Substitutions in a minibinder against a nucleotidyltransferase domain protein

The target is a nucleotidyltransferase domain-containing protein from the TACK group: MKEYYRTLLKELLKALKNRFKEKLYCMVIYGSVARDEAKPDSDIDILLVIEDLPKSRLERQKLFIEVEEKIRPFIDELWDKGIYIDFSPIILTPSEAQRLRPLYLDMVDDAVIIYEKNGFFTNILRRLKKKLKEMNARKVHVGKRWYWVLKEPYVPGEVIEVE

The starting binder has 79 residues: QNLSLSNQFVSFSAKDDDDKKEMMEYFAKRLGMSVEEAEELAEEYREEYDIDDFDDDYYIFYFDPNPGGSGSRSPVRFR

In silico complex, binder last:
């Protein structure tokens, strides 16, 4: 991860902690920024886990935008250097995050945990990695990308459970 | 080359437009269909899952090496 991402994300974490205090469970970076493969116009993919959120996805996004505005000067500084930062947040409650999600397949090997309470997300990813190992799931690489083969051979009509 | 995908359930994520194109062309070729047809198929598979299970750039396929058959879907359940 490039140093200017680390600096920006430290400021975002400060703003998140100021706004949510003890309700902030984790801040996790994934995708191209976490893999150090980002282009200057790449989104920063973020998973946030926060207690006591509204149910509405739109309202959660509004809460994030309010926090993002607290770090506007740092974003503008990068913009002036040709680095066009835009955040792509997924915002879950702790109970919502505990259910394993297909999204976590992109995180299990590459996620950068910026902050977590008491190993909250480390334990979730450990659970997923254990299940993938039990299933004999494997990655297949296509250039710089990969896909997961979760079941081979697969029998049509079979239910594959990742829990 | 197709032996490794025979009767597989496949999952990938691609956020970058170049990565999306590369992965979708790869799967379209192996499925014997156009990229547009592969995208439609991936969207059909996504309908079996909660919207919060994916971001917009996440794809799931059931890979059938004999594409002339009826399209049966097999759900993967994450819990």
């Amino acid at each position: 991860m490039k140093e200017y991402y680390r600096t920006l994300l430290k400021e975002l974490l400060k703003a998140l902690k100021n706004r949510f205090k003890e309700k902030l469970y984790c801040m996790v970076i994934y995708g191209s920024v976490a893999r150090d493969e980002a282009k200057p116009d790449s989104d920063i993919d973020i998973l946030l886990v926060i207690e006591d959120l509204p149910k509405s996805r739109l309202e959660r996004q509004k809460l994030f935008i309010e926090v993002e505005e607290k770090i506007r000067p740092f974003i503008d500084e990068l913009w002036d250097k040709g680095i066009y930062i835009d955040f792509s947040p997924i915002i879950l409650t702790p109970s919502e995050a505990q259910r394993l999600r297909p999204l976590y397949l992109d995180m299990v090997d590459d996620a950068v945990i910026i902050y977590e309470k008491n190993g909250f997300f480390t334990n979730i990813l450990r659970r997923l990695k254990k299940k993938l190992k039990e299933m004999n799931a494997r990655k297949v690489h296509v250039g710089k990308r990969w896909y997961w083969v979760l079941k081979e051979p697969y029998v049509p009509g079979e239910v594959i459970e990742v829990e | 080359q197709n032996l490794s995908l025979s009767n597989q359930f496949v999952s990938f994520s691609a956020k970058d437009d170049d990565d999306k194109k590369e992965m979708m062309e790869y799967f379209a070729k192996r499925l014997g269909m156009s990229v547009e047809e592969a995208e439609e198929l991936a969207e059909e598979y996504r309908e079996e899952y909660d919207i919060d299970d994916f971001d917009d750039d996440y794809y799931i396929f059931y890979f059938d090496p004999n594409p002339g058959g009826s399209g049966s879907r097999s759900p993967v359940r994450f819990r």

The site includes the target's strand residues from Arg145 to Lys151, the loop carrying Tyr154, another strand at Ile160 to Val162, and a patch around Pro102. All structures and binding outcomes here are predicted rather than measured. Each round alters the parent sequence, meaning the best design so far, and is compared with it.

1. The binder's loop residues Asn7 and Pro75 make backbone hydrogen bonds with target Tyr154 and Ile160, respectively. What does N7Y/P75L do to the interaction? Nothing notable is predicted, and the parent sequence stays. Tyr7 trades its bond for packing against target Tyr154 and Pro156, perhaps an even exchange, while Leu75 keeps its backbone bond.

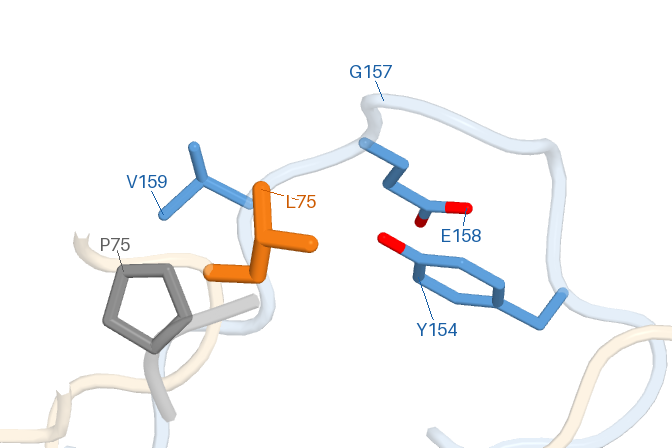
P75L, with the old side chain gray, the new one orange, and target Tyr154, Gly157, Glu158 and Val159 blue. Here and below, any dashes link polar atoms that lie close in one sampled model; a bond that most other predictions lack is treated as absent in the text.

2. Ser4, in a binder loop, has no lasting contact with the target. Could S4G boost affinity? No, predicted binding stays level, and serine remains. Glycine finds no partner either, which probably explains the indifference.

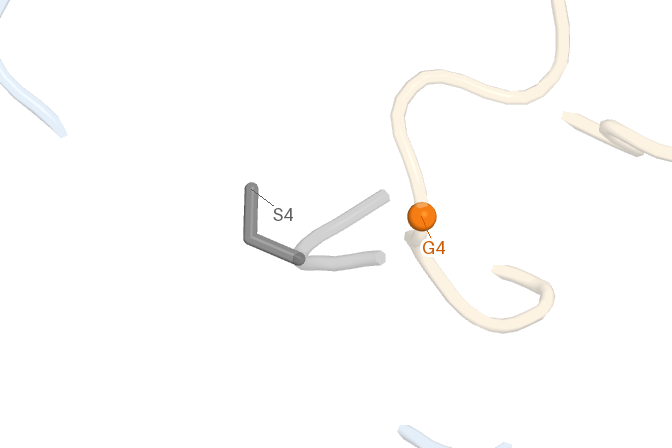
S4G, with the old binder overlaid on the new pose and no target residue near enough to draw.

3. Binder Gln8, in a loop, rests against target Val149 and Glu152 and hydrogen-bonds to the latter. Is Q8F positive, negative or null for affinity? Null, by prediction, so it is set aside. The ring reaches target Tyr154 and Ile160, but binder residues 7, 9 and 11 lose backbone bonds to the target, possibly cancelling the gain.

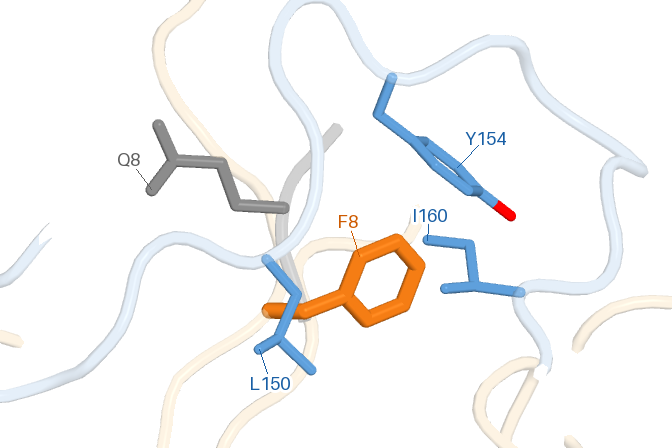
Q8F near target Leu150, Tyr154 and Ile160, with the old binder overlaid on the new pose.

4. If Q8R replaced that same glutamine beside target Glu152, would it be worth keeping? Not especially; modelled binding barely changes, and it is dropped. Arg8 forms a salt bridge with Glu152, but repulsion from the target's nearby Arg138 may offset it.

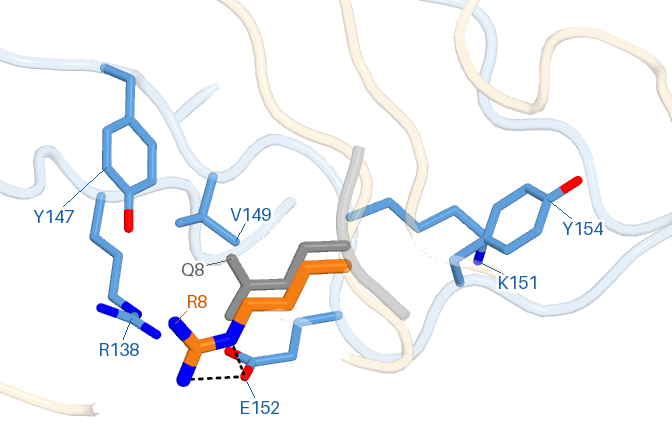
Q8R among target Arg138, Val149, Lys151 and Glu152.

5. Val10, in the binder's first strand, touches target Tyr147, and Asp19, in its first helix, touches target Arg145. What is the verdict on V10G/D19I? Detrimental in the prediction, so the parent sequence stands. The binder can no longer be placed reliably, leaving its contacts unknown. Either the missing valine side chain or the missing charge could be responsible.

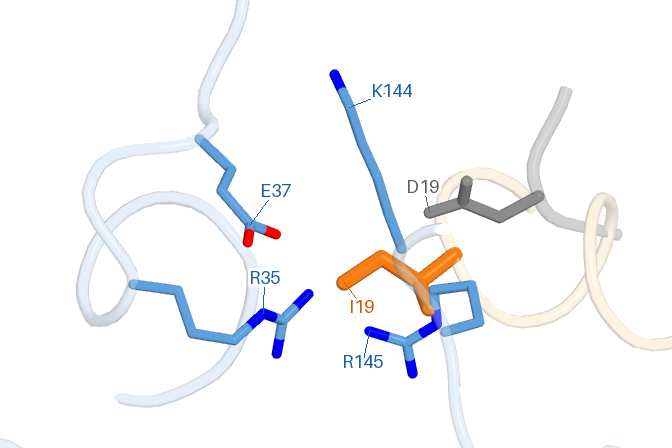
D19I overlaid on the earlier design's pose, near target Arg35, Glu37, Lys144 and Arg145.

6. Binder Leu3 has no stable target contact, whereas Tyr26, in the first helix, lies against target Val142 and Tyr147 and hydrogen-bonds to Tyr147. How does L3F/Y26N affect the interaction? It is predicted to loosen it greatly and is rejected. No dependable binding arrangement emerges. Losing the tyrosine is the more plausible cause, though the pair does not isolate it.

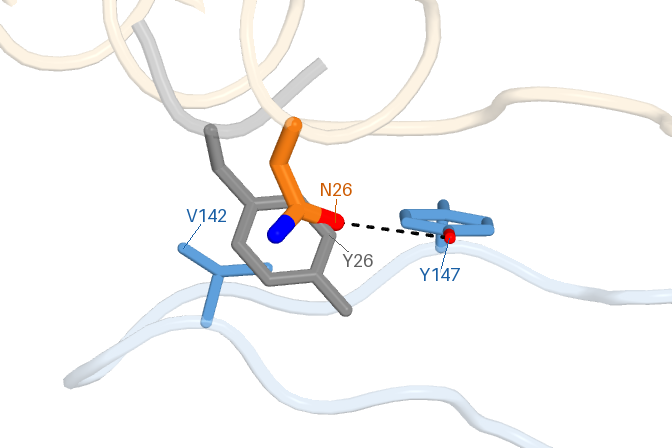
Y26N beside target Val142 and Tyr147.

7. Binder Gln8 still contacts target Val149 and Glu152. Could Q8A strengthen binding? Yes, predicted binding improves, and this becomes the parent sequence. Ala8 touches only Glu152, while binder Phe9 gains contact with target Tyr154, and binder Ser11 with target Leu150. A small side chain may let the adjoining strand settle more snugly.

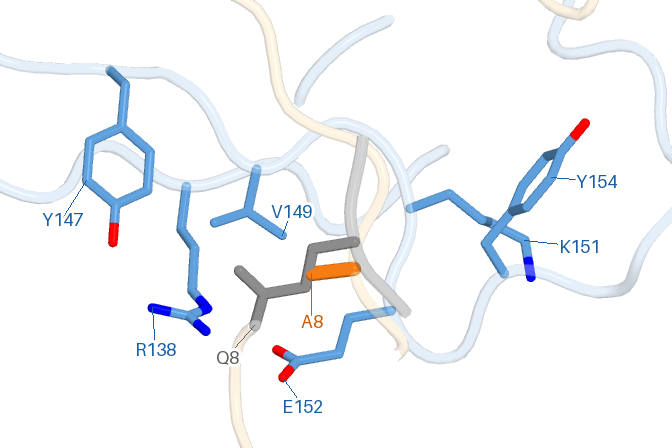
Q8A among target Val149, Lys151, Glu152 and Tyr154.

8. In the binder's loops, Tyr62 only grazes target Pro102 and Leu150, and Arg73 has no regular partner. How does Y62R/R73Y rate for affinity? Negative, as computed, and neither is kept. Arg62 meets target Tyr154 and Tyr73 brushes it, while binder Phe9 loses its packing there. The newcomers may displace the phenylalanine.

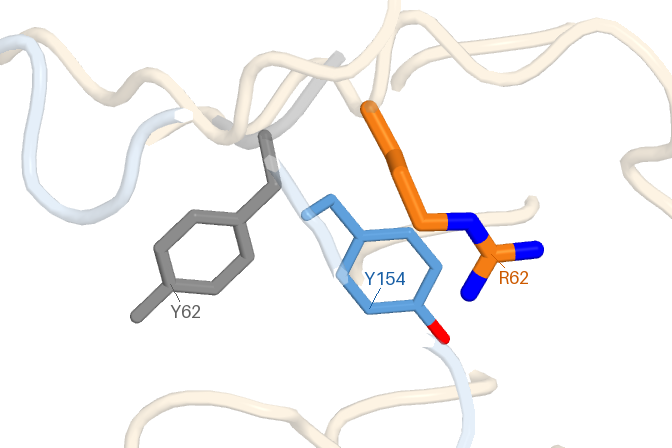
Y62R near target Tyr154, with the old binder overlaid on the new pose.

9. Binder Asp19 sits against target Arg145. Would D19L be worth adopting? No, predicted binding declines sharply. Leucine still touches Arg145 but cannot complement its positive charge, which suggests that contact alone is insufficient here.

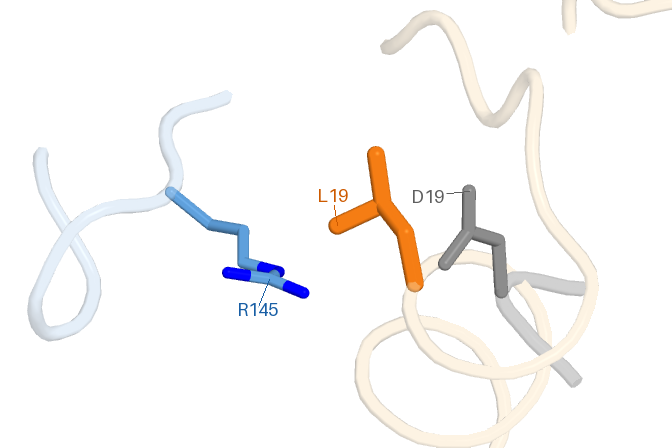
D19L beside target Arg145.

10. Binder Ala8 touches target Glu152. What is the verdict on A8Y? Detrimental to modelled binding, so alanine stays. The large ring finds no partner beyond Glu152, and binder Leu5 loses contact with target Tyr147. Like the earlier variants, this suggests that bulk earns nothing at position 8.

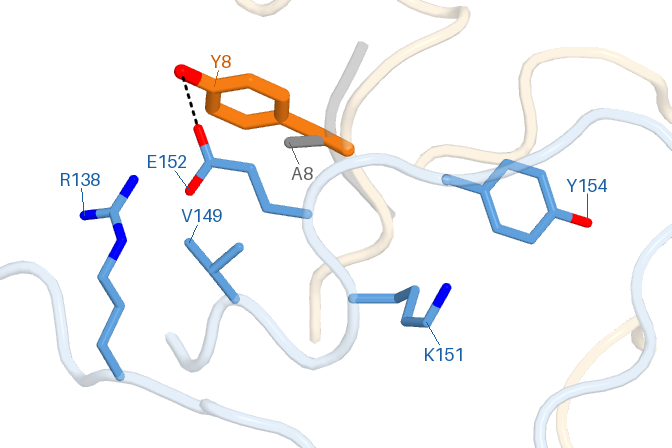
A8Y among target Arg138, Val149, Glu152 and Tyr154.

11. Ser11, in the binder's first strand, pairs its backbone with target Trp148 and touches Leu150; Val76, in its third strand, touches target Ile160. What does S11L/V76I do to the interaction? It tightens the predicted interaction, and both substitutions join the parent sequence. Those contacts persist with larger, more hydrophobic side chains, which probably cover the nonpolar surface better. Neither can be credited alone.

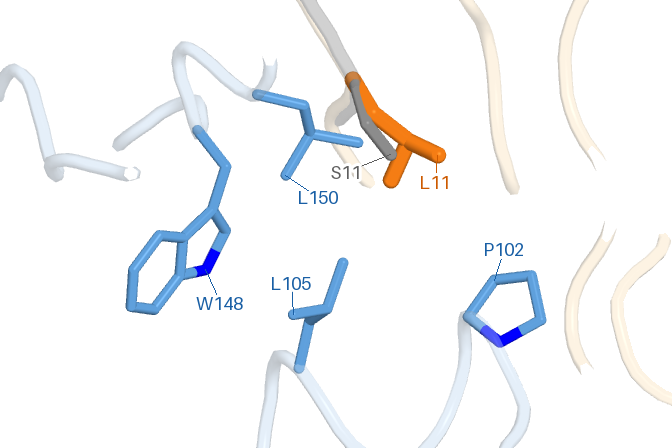
S11L among target Pro102, Leu105, Trp148 and Leu150.

12. Binder Phe9 makes backbone bonds with target Leu150 and Lys151 and nestles against Leu150, Tyr154 and Ile160. Could F9Y boost affinity? No, it is expected to reduce binding, and phenylalanine stays. Tyr9 keeps the backbone bonds but shifts its packing from Leu150 to Lys151. Its hydroxyl may be awkward in this largely nonpolar space.

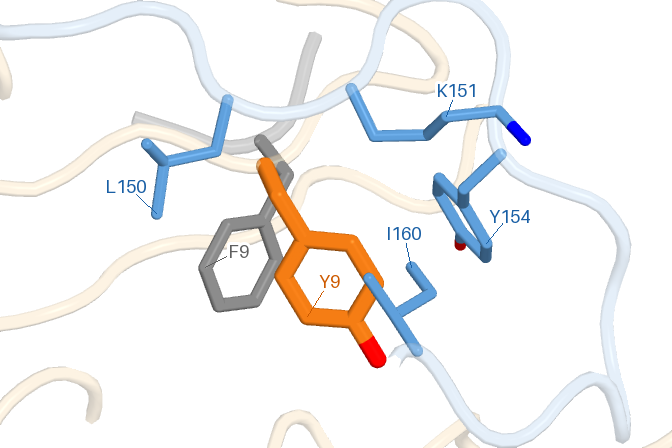
F9Y among target Leu150, Lys151, Tyr154 and Ile160.

13. Binder Tyr26 hydrogen-bonds to target Tyr147, and Tyr58, in the binder's second strand, lies on target Pro102 and Leu103 and bonds to Asp106. Is Y26F/Y58H positive, negative or null? Strongly negative for predicted affinity, so it is discarded. Phe26 keeps its packing but loses the hydrogen bond, while His58 still bonds to Asp106. The missing hydroxyl at 26 may matter, but so may the smaller ring at 58.

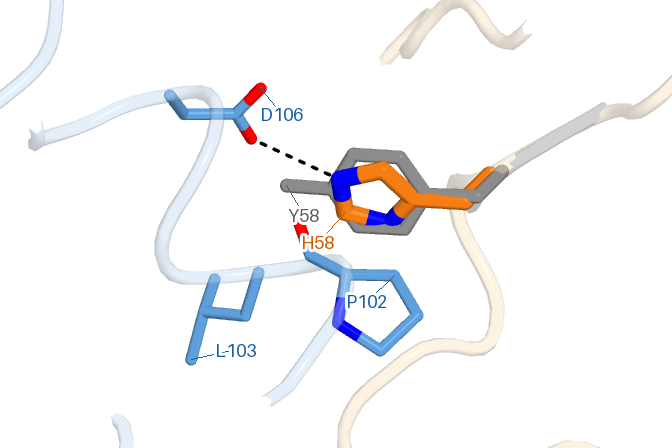
Y58H beside target Pro102, Leu103 and Asp106.

14. In the current parent sequence, Asp19 forms a salt bridge with target Arg145. Would D19E be worth keeping? Yes, computed binding improves, and it is carried forward. Glu19 makes the same contacts, so they do not explain the gain; its longer side chain may simply reach the arginine more comfortably.

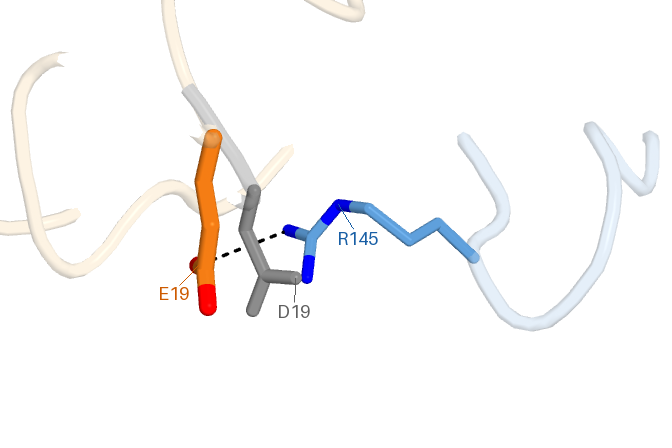
D19E beside target Arg145.

15. Binder Asp50, in a loop, has no persistent target contact, while Tyr62 now rests on target Tyr154 and Pro156. What is the verdict on D50G/Y62N? Highly detrimental in the prediction, and the parent sequence holds. Neither new residue engages the target steadily. Lost aromatic packing is a plausible cause, although glycine could also make its loop too flexible.

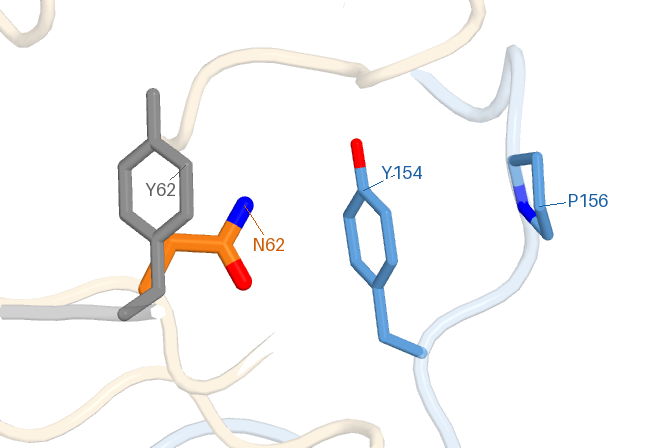
Y62N near target Tyr154 and Pro156.

16. Binder Pro75 bonds through its backbone to target Ile160. How does P75Y affect the interaction? It loosens the modelled interaction markedly, so proline stays. Tyr75 adds a backbone bond to target Glu158 and touches Val159, but binder Phe9, Ser13 and Tyr62 lose contacts with target Leu150, Arg145 and Pro156, respectively. Since leucine is tolerated in round 1, the larger ring may be shifting the binder.

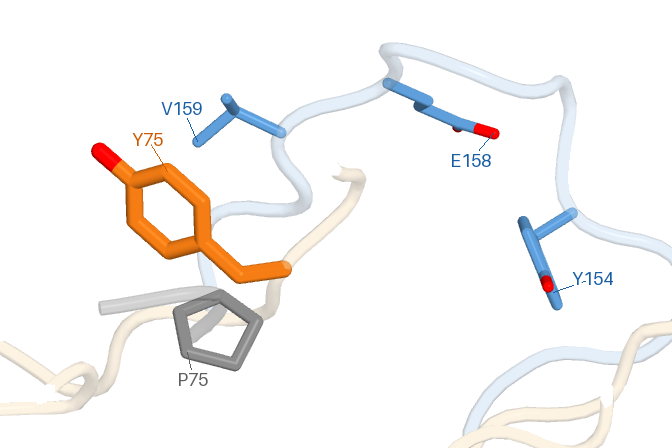
P75Y near target Tyr154, Glu158 and Val159.

17. The binder's loop residues Asp50 and Ser72 both lack stable target partners. Could D50G/S72E boost affinity? No, predicted binding falls steeply, and the pair is dropped. Gly50 stays unengaged and Glu72 just skims target Pro156, which loses its contacts with binder Tyr62 and Asp64. Either substitution might be responsible.

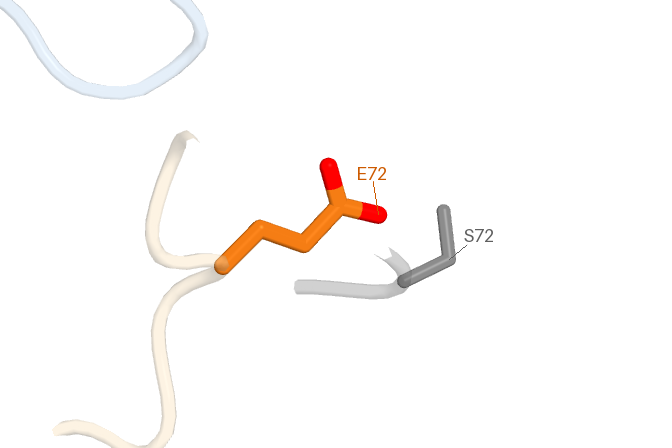
S72E, with the old binder overlaid on the new pose and no target residue close enough to show.

18. How does S72E rate by itself, replacing that unengaged binder serine? Strongly negative for predicted affinity, so serine stays. Glu72 makes no lasting contact, yet binder Tyr62 and Asp64 again leave target Pro156. This substitution suffices for a large loss without D50G, perhaps because its charge disturbs the binder's loop near an acidic stretch of the target.

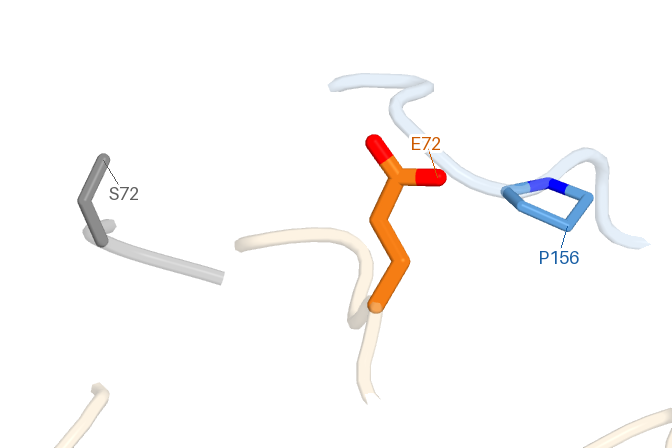
S72E near target Pro156, with the old binder overlaid on the new pose.

The best design carries Q8A/S11L/D19E/V76I and is predicted to bind far better than the start, with a confidently modelled interface: QNLSLSNAFVLFSAKDDDEKKEMMEYFAKRLGMSVEEAEELAEEYREEYDIDDFDDDYYIFYFDPNPGGSGSRSPIRFR

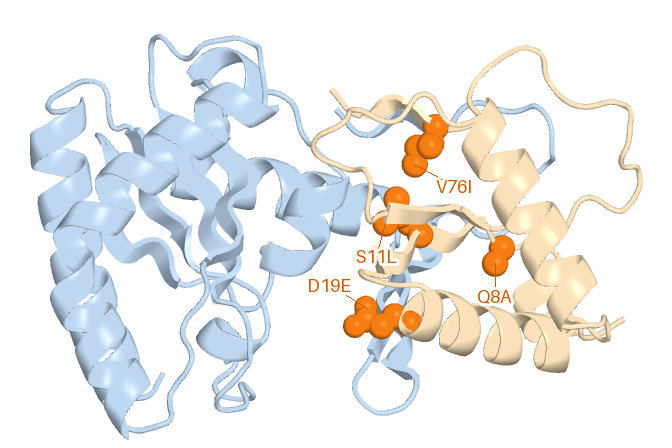
The final complex, with the target pale blue, the binder pale orange and the side chains that differ from the start as orange spheres.

The predictions favor a binder that pairs backbones with the target along two stretches: binder residues 7 to 13 with target Arg145 to Tyr154, and binder residues 75 to 79 with target Ile160 to Val162. Within them, they prefer small alanine at 8, phenylalanine over tyrosine at 9, and the hydrophobic pair Leu11 and Ile76, tested only together. In the final model, Leu11 lies against target Pro102, Leu105 and Leu150, and Ile76 against target Ile160 and Val162.

They also favor an acid at binder position 19, preferably glutamate, facing target Arg145. Binder Val10 and Tyr26 against target Tyr147, binder Tyr58 against target Pro102 and Asp106, and binder Tyr62 against target Tyr154 and Pro156 all look worth preserving, though that evidence comes from paired substitutions. The predictions argue against a hydrophobic residue at 19, tyrosine at 8 or 75, and glutamate at 72, where even a residue with no stable target contact can cost packing elsewhere.